# Minibinder variants against a bacterial PaaI family thioesterase

The starting design was a 65-residue helical minibinder that lay with its first two helices against the target, a bacterial PaaI family thioesterase.

Target sequence: MRLLYLGDGEASFEAFPSRKFYNPQQRTHGGYAAALLDSAMGCAIFSRLGKESNFGTIELKVNFVRGIFAETGRLTCTGKVIHFGRRIQTAEARIIDAAGKLYAHGSGTFMVYNE

Starting binder: QHPSAFTEMMLMMARDAVELIKEGKIKDKELVRRIFNNARDYYKNKGFEEAVKVFKEKLKELAKQ

Predicted structure:
């Protein structure tokens, strides 16, 4: 994975899916997409957090559009803050490939624990 | 224990943000410095010393920019 952009309330990452994110028996490509989206949203929110802040995901909604496989190649995952309150934050994220195809997108609700 | 996906992304951010600053692709050095300070403290509170060391090293690199 590689960082492409980091700004106030936004983070973009380049990722290359691989078979190490598979469990042929139990893991789904959905779990990989959800983790990328949640992490990109978390980084976008983290870019606005104050000193000594701690936070966590309360709710995550994911829309799976296209399957992701090792053969998919380069993906860009972008997270953006929608709302940044004192206790509650929301963000959205998406995963696209180099051709602009959408693989997944979603939104999440996060909560700051330190005030 | 294997780091979470979020932690892997945070460590990748630490590695790459300094390079993006050097390349002029990230202009707000003080934003990155604040994020790195907060990330070091976040992982110190979680007891993840490997991550703490990474952010400490990157803060030193950032100070040279």
């Amino acid at each position: 994975m590689r960082l492409l952009y980091l700004g106030d309330g936004e983070a973009s990452f380049e990722a290359f899916p691989s078979r190490k994110f598979y469990n042929p028996q139990q893991r789904t490509h959905g779990g990989y997409a959800a983790a990328l989206l949640d992490s990109a949203m978390g980084c976008a929110i983290f870019s606005r957090l104050g000193k000594e802040s701690n936070f966590g995901t309360i709710e995550l909604k994911v829309n799976f559009v296209r399957g992701i496989f090792a053969e998919t190649g380069r993906l860009t995952c972008t997270g953006k803050v929608i709302h940044f309150g004192r206790r509650i934050q929301t963000a959205e994220a998406r995963i696209i490939d180099a051709a602009g195809k959408l693989y997944a997108h979603g939104s999440g609700t996060f909560m700051v624990y330190n005030e | 224990q294997h780091p979470s996906a979020f932690t892997e992304m945070m460590l990748m951010m630490a590695r790459d943000a300094v390079e993006l600053i050097k390349e002029g692709k990230i202009k707000d050095k003080e934003l990155v410095r604040r994020i790195f300070n907060n990330a070091r403290d976040y992982y110190k509170n979680k007891g993840f010393e490997e991550a703490v060391k990474v952010f400490k090293e990157k803060l030193k690199e950032l100070a040279k920019q």

Binder helix 1 ran from the target helix bearing S39, C43 and F46 to the target's N-terminal residues, M1 to L6. Helix 2 covered target F46 and S47 and the neighbouring loops. All structures and binding outcomes here were computed, not measured. Each variant was built on, and compared with, the best design so far, called the template.

## L31K+L59I

Binder L31 rested on target G7 and D8, while L59 in helix 3 had no lasting contact. With L31K+L59I introduced, predicted affinity fell sharply. No reliable pose emerged. Placing a charge at a packing position may have been costly, but the two mutations were not separated.

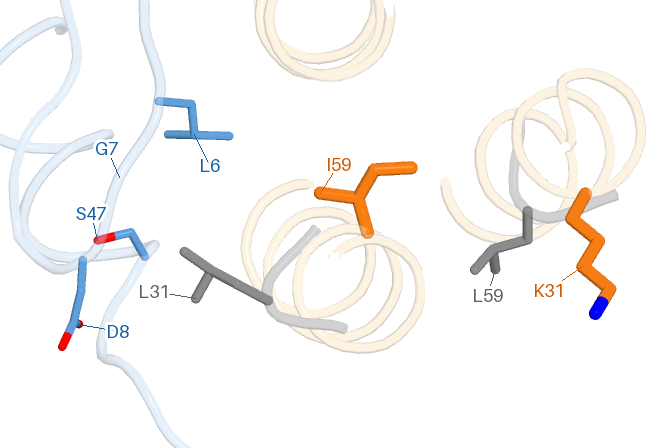
L31K+L59I overlaid on the earlier pose near target L6, G7, D8 and S47, with old side chains gray, new ones orange and target residues blue. In every panel, a dashed line is a polar contact in that particular model; a bond that most other predictions lack is treated as absent in the text.

## D16N

Binder D16 lay against target R2 and L3 and hydrogen-bonded to the L3 backbone. The binder with D16N was predicted to outbind the template, and replaced it. N16 kept those contacts. Binder I26 gained target L6, although M12 lost target F13 and R15 lost its bond to target M1. A neutral amide may be easier to bury here than a carboxylate.

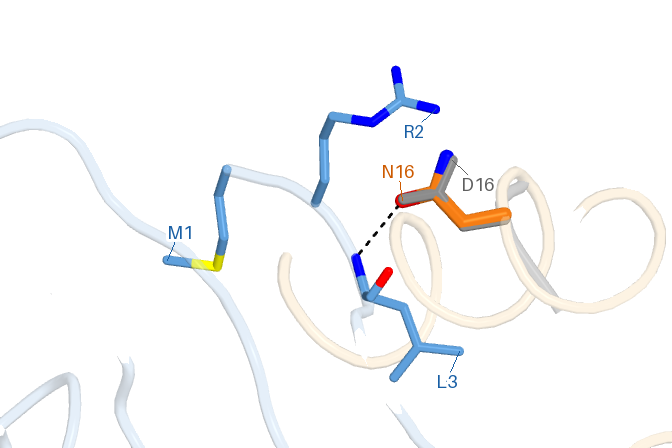
D16N beside target M1, R2 and L3.

## M9F+K46N

Binder M9 nestled among target M1, F13, L36, S39 and C43, and K46 grazed target N54. The variant was a much weaker predicted hit than the template. N46 hydrogen-bonded to target N54, but F9 lost target L36 and C43. A rigid ring probably followed this pocket less well than flexible methionine.

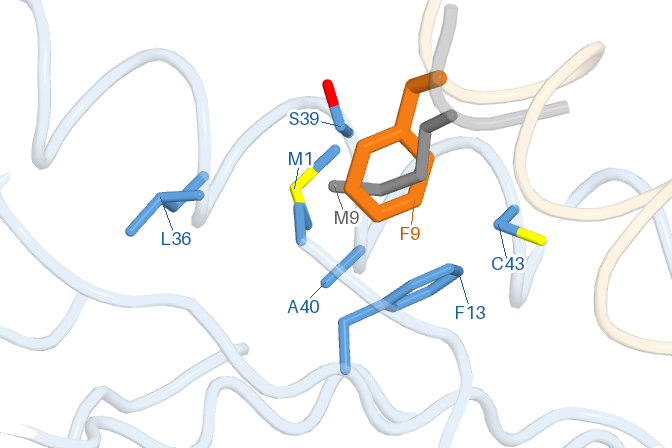
M9F among target M1, F13, L36, S39 and C43.

## A5K+A17P

Binder A5 and A17, both in helix 1, only brushed target S39 and L3, respectively. For modelled binding, A5K+A17P was highly detrimental. The complex could not be placed with confidence. Proline removes a backbone hydrogen-bond donor and may have disrupted the helix, or lysine may have crowded the target.

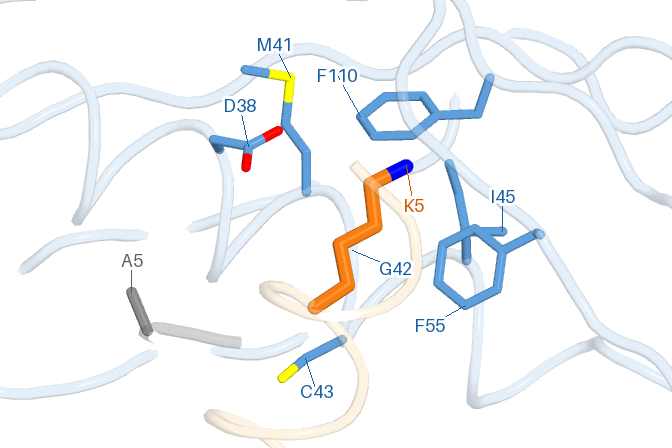
A5K overlaid on the earlier pose near target D38, M41, G42 and F55.

## A17S+K46E

Binder A17 sat at the edge of target L3, and K46 at the edge of target N54. By the model's reckoning, this variant was a far weaker binder than the template. Both new residues remained peripheral, and binder I26 lost target L6. These small contact changes did not explain so large a drop.

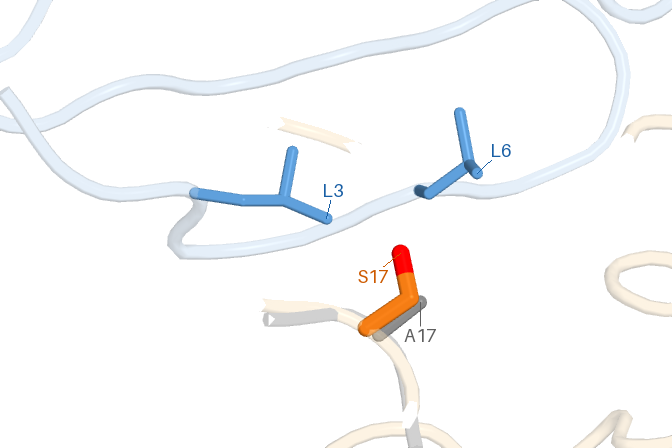
A17S near target L3 and L6.

## F6Y

Binder F6 packed against target G42, C43, F46 and F55. The short version for F6Y: likely much worse binding. Y6 and binder M10 both lost target C43, N16 lost its bond to the target L3 backbone, and I26 left target L6. The added hydroxyl apparently fitted this largely nonpolar patch poorly, with effects along the helix.

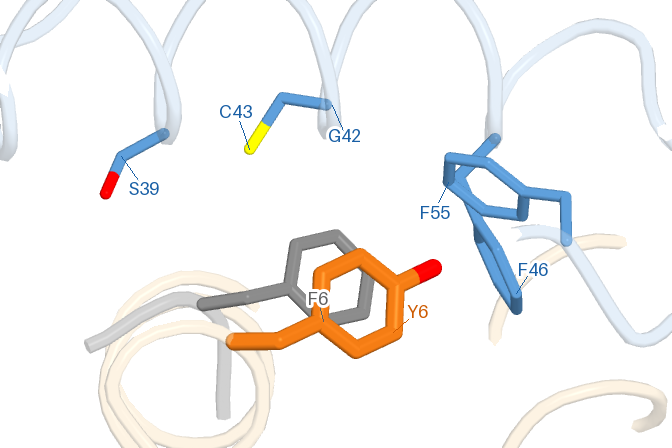
F6Y against target S39, G42, C43, F46 and F55.

## L20I+I35S+A39V

Binder L20 covered target L3 and L4, I35 spanned target L6, F46 and S47, and A39 met target F46. With these mutations introduced, computed affinity dropped steeply. No dependable pose was found. Serine plausibly removed needed hydrophobic packing, though the two new β-branched residues could also have strained their helices.

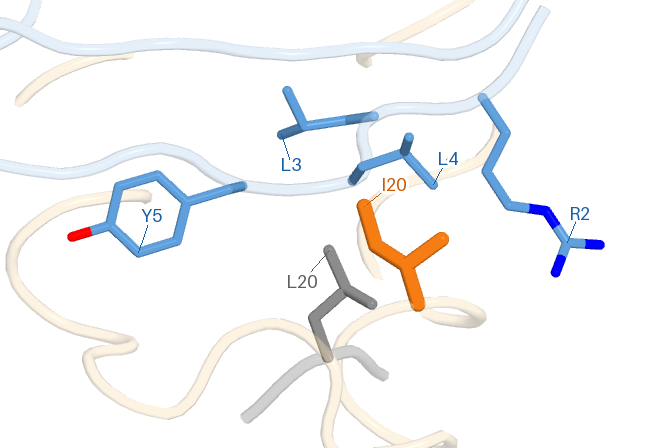
L20I near target R2, L3, L4 and Y5.

## M13L+I26V

Binder M13 touched target L3 and L6, and loop residue I26 also touched that L6. The variant was predicted to underperform the template by a wide margin. L13 traded target L6 for C43, V26 made no lasting contact, and binder N16 lost its hydrogen bond to target L3. Leaving target L6 less covered was a likely cause.

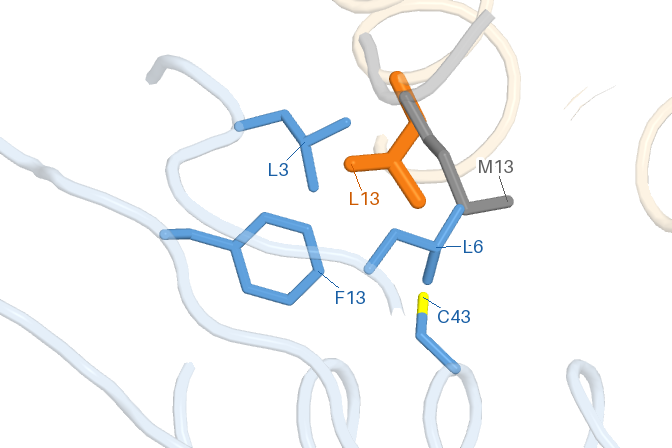
M13L among target L3, L6, F13 and C43.

## M12A+F48N

Binder M12 lay on target M1 and R2, whereas loop residue F48 had no steady contact. The variant was a stronger predicted hit and became the template, retaining D16N. A12 kept both contacts and added target F13. Binder F6 gained target S39 and R15 regained its bond to the target M1 backbone, while Y42 lost target N54. Alanine may have let helix 1 settle closer, although N48, still away from the target, could have contributed indirectly.

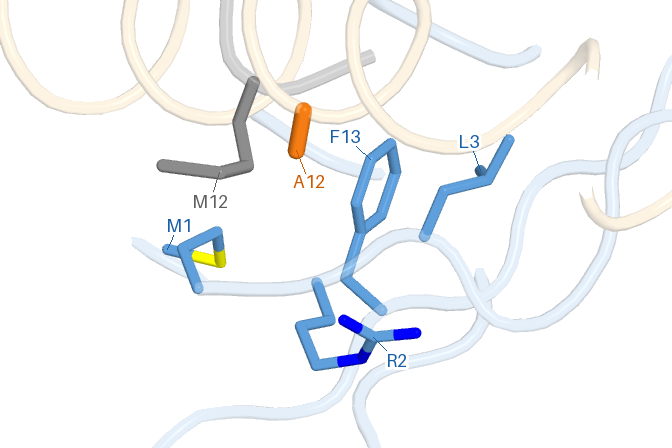
M12A beside target M1, R2, L3 and F13.

## A12L+L20I+R34T

Binder A12 contacted target M1, R2 and F13, L20 covered target L3 and L4, and R34 hydrogen-bonded to the target S47 backbone. For predicted binding, the combination was severely detrimental. Its pose was uncertain, as in the earlier variant containing L20I. Crowding at position 12, altered shape at 20 and the shorter reach of threonine were all possible causes.

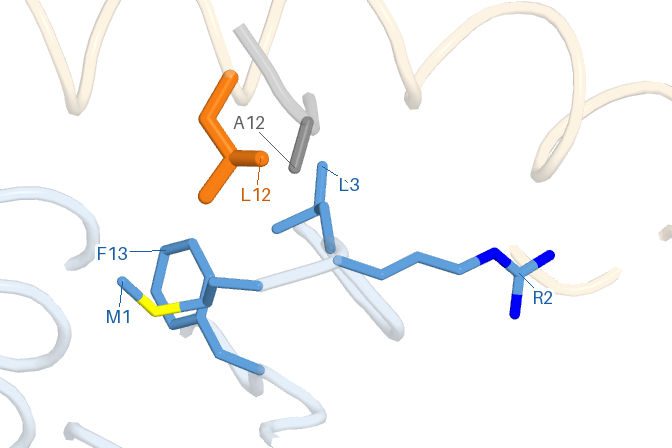
A12L near target M1, R2, L3 and F13.

## L20R+K46I

Binder L20 leaned on target L3 and L4, and K46 skimmed target N54. By the model's reckoning, this variant was a weaker binder than the template. R20 packed on target L4 and bonded to its backbone, but lost target L3 and came close to target R2. I46 made no steady contact. Repulsion between the arginines may have outweighed the new bond.

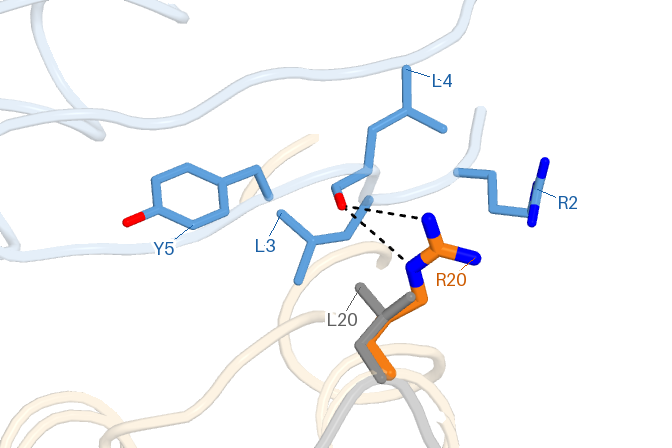
L20R near target R2, L3, L4 and Y5.

## E8F+A12V

Binder E8 just reached target M1, and A12 sat against target M1, R2 and F13. The short version for E8F+A12V: likely no change, so the template stayed. F8 packed on target M1, V12 kept alanine's contacts, and binder Y42 regained target N54. However, binder M9 and M13 lost target C43, and F6 lost target S39. Gains and losses seemed to cancel.

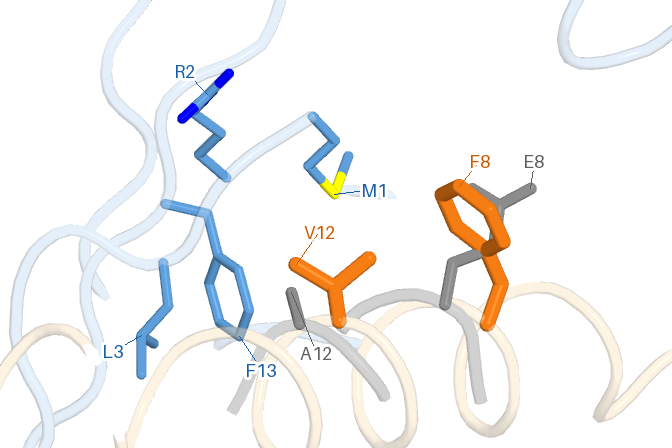
E8F+A12V beside target M1, R2, L3 and F13.

## A12M+R33K

Binder A12 touched target M1, R2 and F13, while R33 had no lasting contact. With A12M+R33K introduced, predicted affinity fell. K33 stayed off the target. M12 lost target F13, binder M13 lost target C43, and R15 lost its bond to target M1. This partial reversal of the earlier gain suggested that position 12 suited a small side chain.

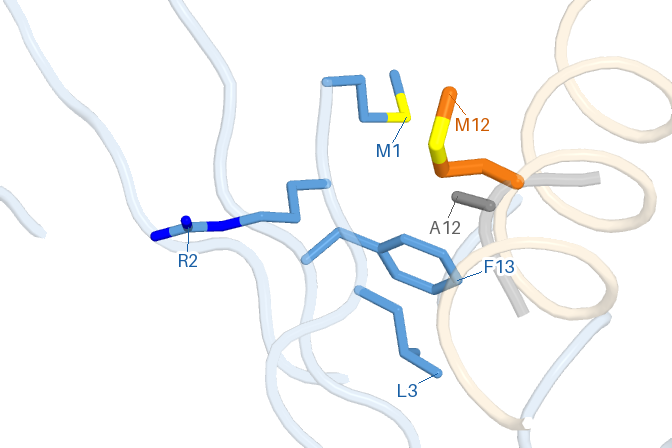
A12M beside target M1, R2, L3 and F13.

## Q1N+I35K+N38H

The backbone of binder Q1 bonded to target D38, and I35 packed on target L6, F46 and S47. Binder N38 touched target F46 and bonded to the target L49 backbone. The variant was predicted to fall far short of the template. The pose shifted: N1 lost contact, K35 kept only target F46, H38 moved to target S53, and binder F6 lost target S39 and G42. Lysine on a hydrophobic patch and the lost hydrogen bonds may all have contributed.

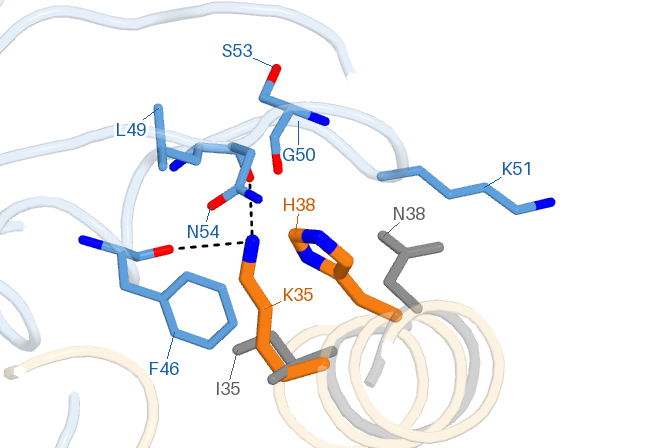
I35K+N38H near target F46, L49, G50 and S53, with the old binder overlaid on the new pose.

## K25P+I26W

In the loop after binder helix 1, K25 grazed target Y5 and I26 rested on target L6. The variant was a far weaker predicted hit than the template. P25 made no steady contact and W26 reached target Y5 and L6, but binder A12 lost target R2 and R15 lost its bond to target M1. A stiffer, bulkier loop may have nudged helix 1 away.

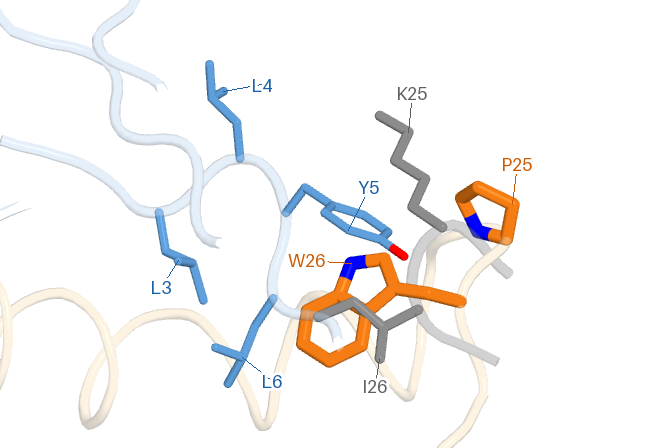
K25P+I26W near target L3, L4, Y5 and L6.

## M13I+N16D+I35V

Binder M13 touched target L3, L6 and C43, N16 met target R2 and L3, and I35 spanned target L6, F46 and S47. For predicted binding, the combination was beneficial, and it became the template. I13 added target F13, V35 kept isoleucine's contacts, and binder L31 gained target L6. D16 lost target R2 but kept the L3 backbone bond. Since asparagine had earlier outperformed aspartate, the gain probably came from repacking at positions 13 and 35.

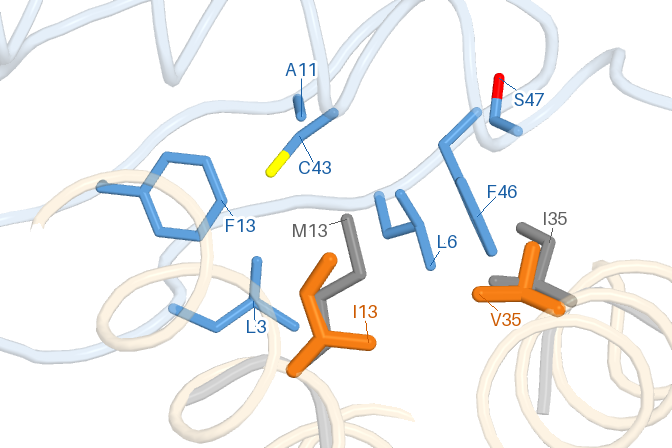
M13I+I35V among target L3, L6, F13, C43, F46 and S47.

## L20F+K25I+V35I

Binder L20 covered target L3 and L4, K25 brushed target Y5, and V35 met target L6, F46 and S47. By the model's reckoning, this variant bound more weakly than the template. F20 and I35 kept their partners, while I25 made no steady contact. Binder R34 gained a salt bridge to target D8 and N38 a bond to the target G50 backbone, but I26 and L31 both lost target L6. Extra bulk may have pushed them off.

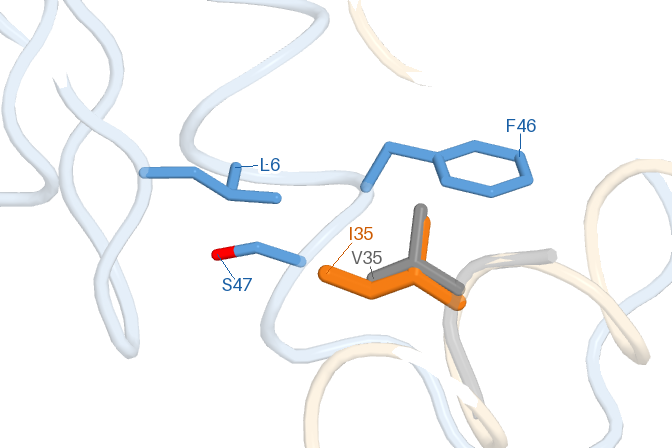
V35I against target L6, F46 and S47.

## Final design

The best design was the M13I+N16D+I35V variant, predicted to bind far better than the start and with a confidently modelled interface. Position 16 had reverted, leaving M12A+M13I+I35V+F48N as the net change.

Final binder: QHPSAFTEMMLAIARDAVELIKEGKIKDKELVRRVFNNARDYYKNKGNEEAVKVFKEKLKELAKQ

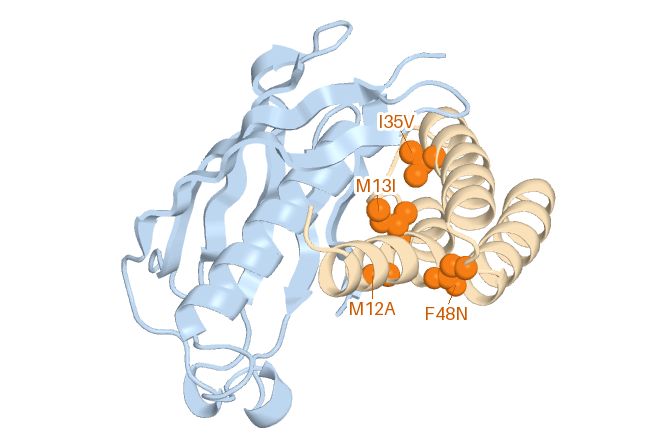
The final complex, with the target pale blue, the binder pale orange and side chains that differ from the start as orange spheres.

## What the target wants

The predictions favored close nonpolar packing over target L3, L6, F13, C43 and F46. On binder helix 1, that meant phenylalanine at 6, flexible methionine at 9, a small residue at 12, isoleucine at 13 and leucine at 20, with M10 also covering target C43 and F46. Binder I26, L31 and a compact V35 enclosed target L6. Hydrogen bonds to the target backbone came from binder R15, N38 and either asparagine or aspartate at 16.

The clearest thing to avoid was tyrosine at binder position 6. With less certainty, because the mutations came in groups, the predictions also disfavored a ring at 9, long side chains at 12, proline at 17, positive charge near target R2, polar residues at 31 or 35, and changes that uncovered target L6.